Nanobody design against a NIPSNAP domain-containing protein

The site on this Micromonosporaceae NIPSNAP domain-containing protein mixes acidic, basic and hydrophobic side chains across helices, loops and a strand. A binder has to cover this patchwork while compensating for the water it strips from polar groups.

Target sequence: MITCVVHYTIDPEQIAAFERFAREWMRLVAKHGGVHHGYFLPAEGASDKAEALFSFESLAAYERYRALFGHDPEFVAADRIRDESKCVVRYERTFMRPLLPAG

Starting nanobody: QVQLQESGGGLVQAGSSLRLACAATGSISSIYSMGWYRQAPGKQRGMVAIILNNGNTNYADSVKGRFTISRDNAKNTVYLQMNSLKPEDTATYYCHAEISTRNGRTYVNAFYWGQGTQVTVSS

All structures and outcomes here are computed rather than measured, with binding judged from predicted complexes. Numbering runs sequentially along each chain, without an antibody scheme. Every mutation is in the binder, and each mutant is compared with the working design, the best so far.

1. Our model suggests that A110Q, in CDR3, enhances recognition of the target. Alanine only grazes V89 and R90 on the target strand, and the longer, polar glutamine does much the same, so the contacts do not explain the gain. A110Q enters the working design.

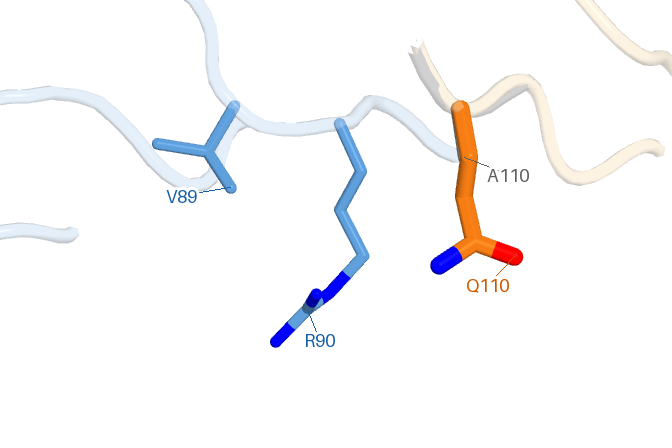
A110Q beside target V89 and R90, with the old side chain in gray, the new one in orange and target residues in blue. Throughout, dashed lines are the polar contacts of just the one model drawn; the description keeps to bonds found in a majority of the models.

2. All told, the N56I+S100E mutant is predicted to bind more strongly. In CDR2, isoleucine rests against target loop residues G70 and H71, which asparagine only brushed, and binder N58 gains a hydrogen bond to the G70 backbone. In CDR3, serine had no stable partner, whereas glutamate forms salt bridges with target R66 and R93. Closer packing and charge pairing could both help, and this mutant cannot separate them. Both mutations are carried forward.

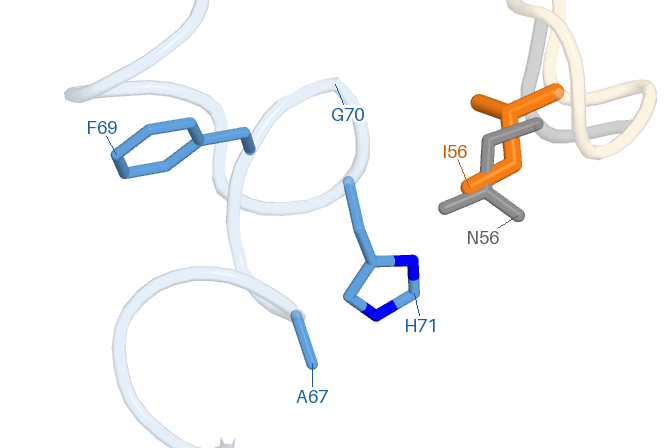
N56I with target A67, F69, G70 and H71.

3. The affinity of V108I is estimated to be close to that of the working design. Both side chains at this CDR3 position lie against target E92, so the extra carbon finds no new partner. Binder Q110 loses its contact with target R90 at no apparent cost. The mutation is not kept.

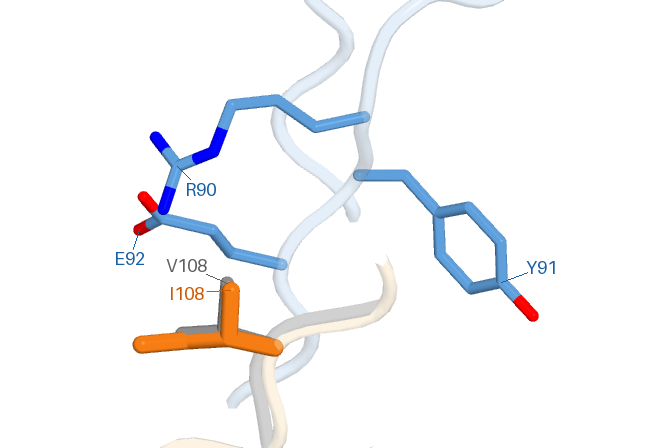
V108I with target R90, Y91 and E92.

4. Following R105G+V108I, both in CDR3, the binder is expected to bind about as strongly as before. Isoleucine again sits on target E92. Position 105 only skims target R93 and T94 as either arginine or glycine, suggesting that its side chain contributes little. The working design is unchanged.

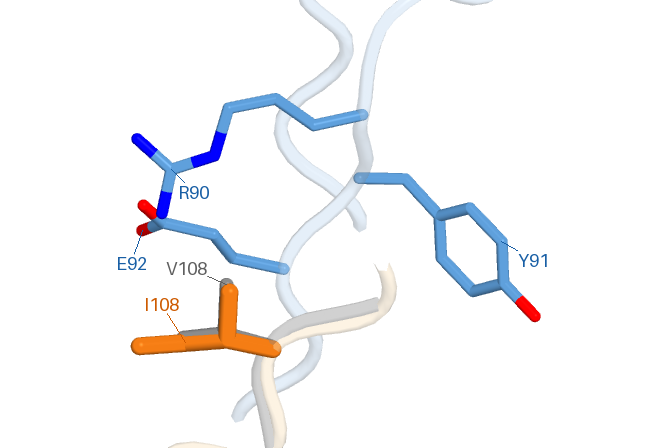
V108I alongside target R90, Y91 and E92.

5. Given V108A, the binder will likely bind no differently. Alanine gives up valine's packing on target E92 and makes only glancing contact there and with Y91. Since larger and smaller side chains both pass, this packing seems dispensable. Valine stays.

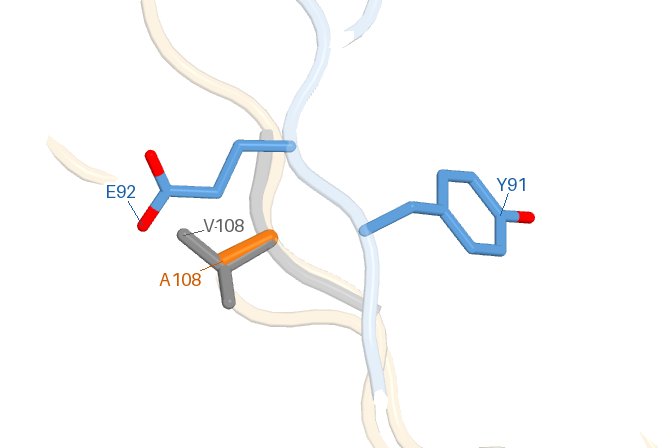
V108A with target Y91 and E92.

6. Our model suggests that Y32S+E98D has little effect on recognition. In CDR1, serine drops tyrosine's faint contacts with target R66 and F69. In CDR3, the shorter aspartate loses glutamate's salt bridge to target R82 and hydrogen bond to target Y91, and binder N109 also loses its side-chain bond to Y91. Either these bonds matter little, or a new hydrogen bond from binder Q110 to the target V89 backbone helps offset them. Neither mutation is kept.

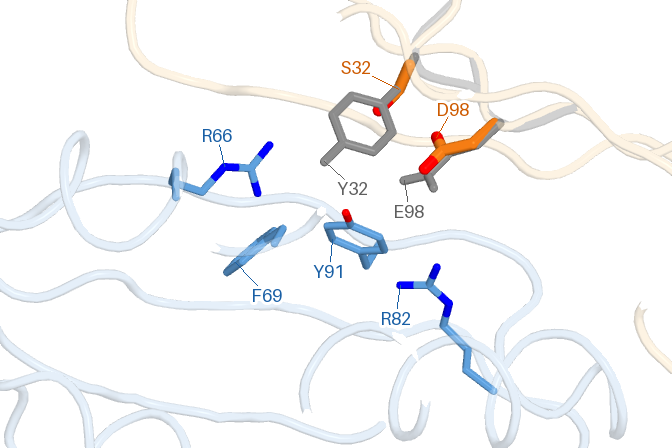
E98D and Y32S with target R66, F69, R82 and Y91.

7. On balance, L52S+E100Q is predicted to bind more weakly. The CDR2 leucine lightly touched target F69 and G70, and serine has no lasting contact. Glutamine at CDR3 position 100 is about the size of glutamate but uncharged, and the salt bridges to target R66 and R93 disappear. That loss is the likelier cause, although L52S may contribute. Both mutations are dropped.

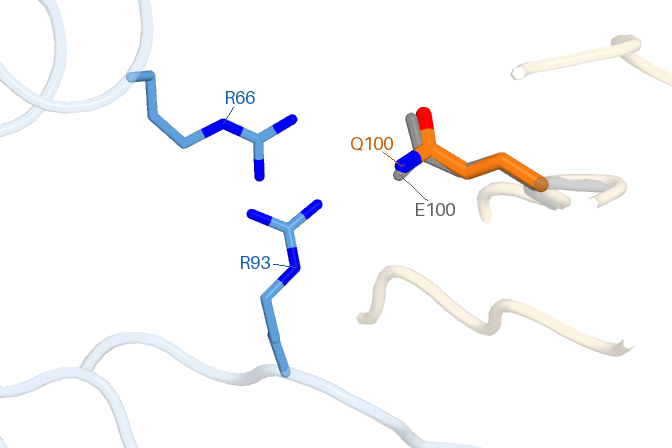
E100Q with target R66 and R93.

8. The affinity of Y32H+F111R is estimated to be far below that of the working design. In CDR1, histidine remains at the fringe of target R66. In CDR3, phenylalanine nestled against target R82, V88 and Y91. Arginine instead forms salt bridges with target D79 and D83, but leaves V88 and Y91 and puts a positive charge beside R82. Binder H96 also loses its packing on D83, and binder E98 its salt bridge to R82. Position 32 tolerated serine in mutant 6, so the lost ring and charge repulsion at 111 are the main suspects. The pair is discarded.

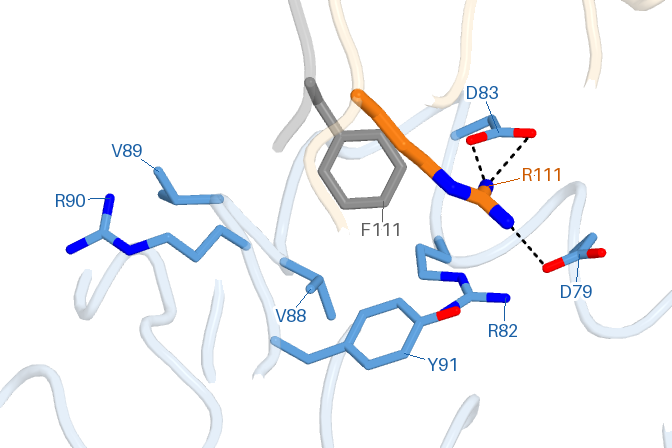
F111R with target D79, R82, D83, V88 and Y91.

9. Following E98F+E100Q, predicted binding is much weaker. Both CDR3 acids are gone, along with their salt bridges to target R66, R82 and R93. Phenylalanine lies against target Y91 but cannot hydrogen-bond to it, and binder H96 comes away from target D83. Lost charge pairing and a bulky ring may both count, in unknown shares. Neither mutation is retained.

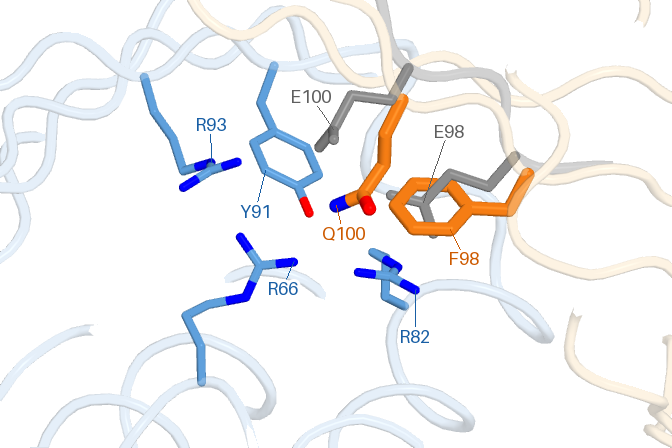
E98F and E100Q with target R66, R82, Y91 and R93.

10. With Y107F in CDR3, the binder will likely bind about as well. Phenylalanine preserves the ring's packing on target R93 and F95 and the backbone hydrogen bond to R93. The hydroxyl appears unnecessary, but removing it brings no gain, so tyrosine stays.

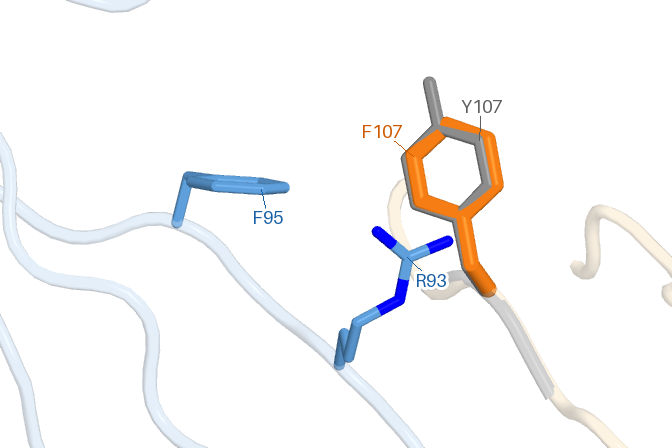
Y107F with target R93 and F95.

11. Our model suggests that E98Y hinders recognition. This CDR3 tyrosine still hydrogen-bonds to target Y91, but the salt bridge to R82 is lost, as is binder N109's side-chain bond to Y91. Mutant 6 lost both without penalty, so they are unlikely to be the whole explanation. Unlike aspartate, both tyrosine and phenylalanine come with a loss of binder H96 packing on target D83, which suggests that a ring is too bulky here. E98 is retained.

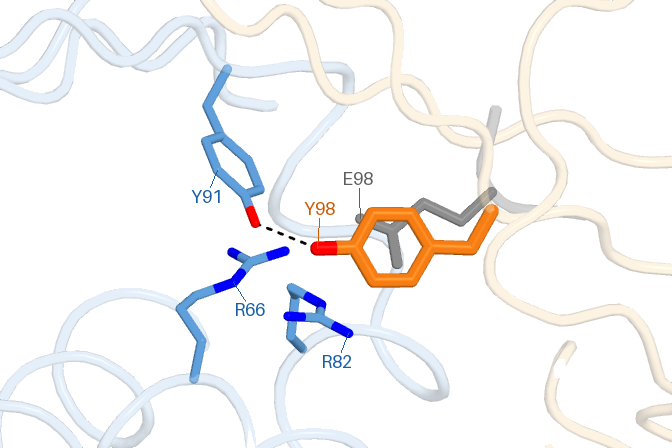
E98Y with target R66, R82 and Y91.

12. Overall, the reversion I56N is predicted to bind no differently. The CDR2 asparagine rests on target G70 and hydrogen-bonds to the F69 backbone, while binder N58 loses its bond to G70. This loop seems to accept a polar or a hydrophobic neighbor, which points to S100E as the main source of the gain in mutant 2. The working design keeps I56.

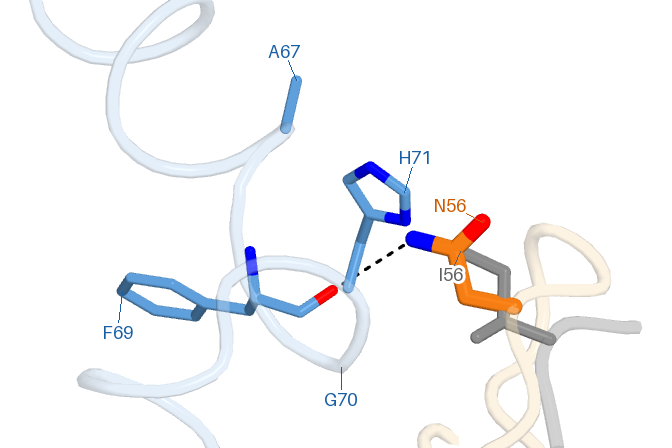
I56N with target A67, F69, G70 and H71.

13. The affinity of V108A+N109D is estimated to be far lower than that of the working design. The complex cannot be placed reliably, so the new contacts are unknown. In the working design, CDR3 residue N109 lies against target Y91 and hydrogen-bonds to it through both backbone and side chain. V108A alone was neutral, which implicates N109D. Aspartate has a similar shape, but it trades a hydrogen-bond donor for a charge that may be poorly tolerated near binder E98. Both mutations are dropped.

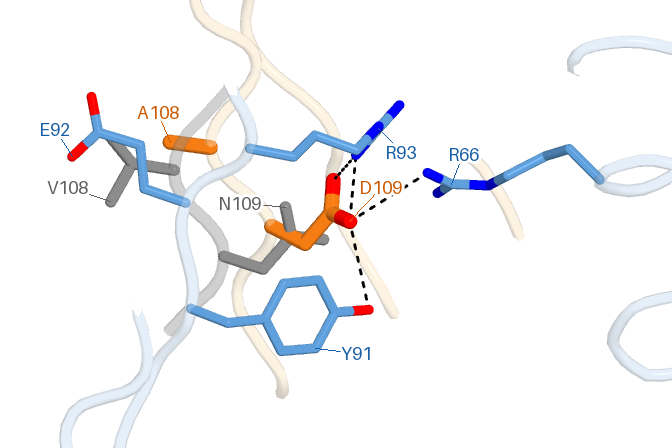
N109D and V108A with target R66, Y91, E92 and R93.

14. Following R105L+T106V, modelled binding is about as strong as before. In this stretch of CDR3, leucine stays as peripheral to target R93 and T94 as arginine was. Valine, shaped much like threonine, keeps the packing on T94. Extra hydrophobicity seems to offer nothing here, and the pair is not kept.

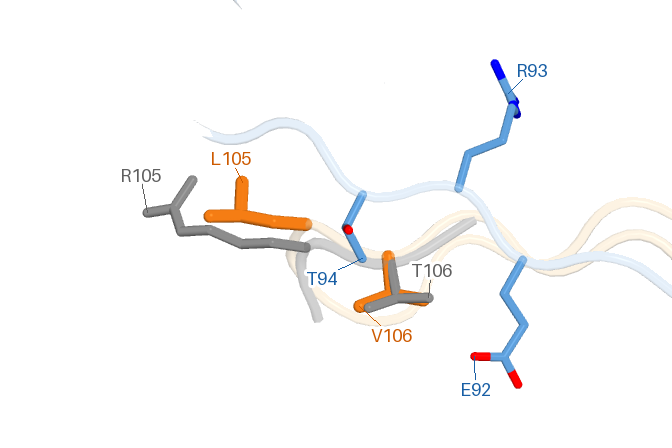
T106V and R105L with target E92, R93 and T94.

15. Given N109I, the binder will likely bind far worse. Isoleucine keeps the CDR3 backbone bond and packing with target Y91 but cannot form the side-chain hydrogen bond. That bond also vanished in mutant 6 without harm, so fit may matter too. The branched side chain may disturb its neighbors, as binder E98 now sits near the like-charged target D79. Taken with N109D, this suggests a need for a compact, uncharged polar group. N109 stays.

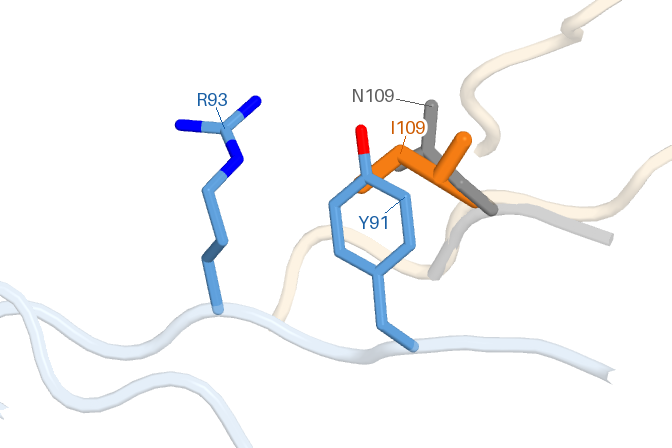
N109I with target Y91 and R93.

16. Our model suggests that R105G+Y107G, both in CDR3, hinders recognition. G107 keeps the backbone bond to target R93 but has no ring to cover R93 and F95, and binder R102 now approaches the like-charged target R66. R105G was tolerated in mutant 4, so the missing ring is the probable cause, perhaps compounded by a more flexible loop. Neither mutation is kept.

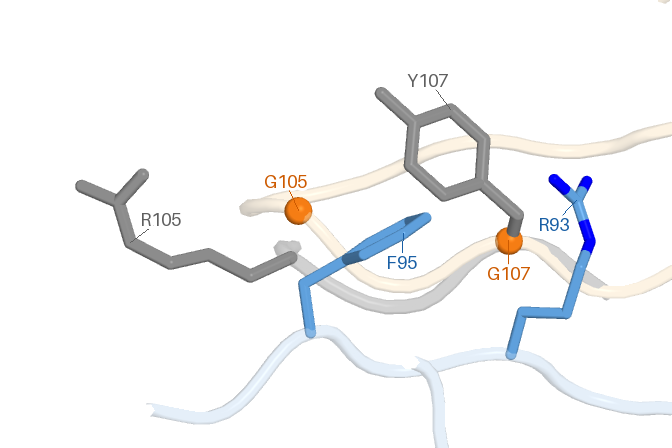
Y107G and R105G with target R93 and F95.

The best design overall is mutant 2, carrying N56I+S100E+A110Q. It is predicted to bind far better than the starting nanobody, with a confidently modelled interface.

Final sequence: QVQLQESGGGLVQAGSSLRLACAATGSISSIYSMGWYRQAPGKQRGMVAIILNNGITNYADSVKGRFTISRDNAKNTVYLQMNSLKPEDTATYYCHAEIETRNGRTYVNQFYWGQGTQVTVSS

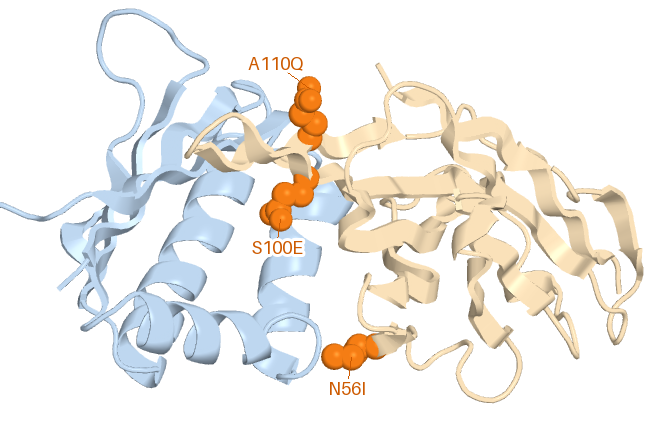
The whole final complex, with the target in pale blue, the binder in pale orange and side chains that differ from the start as orange spheres.

The predictions favor a CDR3 that pairs backbone to backbone with the target strand at Y91 and R93. On the binder, they favor asparagine at 109 against target Y91, an aromatic ring at 107 over target R93 and F95, and phenylalanine at 111 against target R82, V88 and Y91. Glutamate at 100 suits target R66 and R93, and an acid at 98 is preferred to a ring. Glutamine beats alanine at 110, for unclear reasons. Positions 56, 105, 106 and 108 tolerate the substitutions tried. The models argue against aromatic bulk at 98 and isoleucine or aspartate at 109. On the evidence of paired mutations, they also disfavor arginine at 111, glycine at 107 and removal of the charge at 100.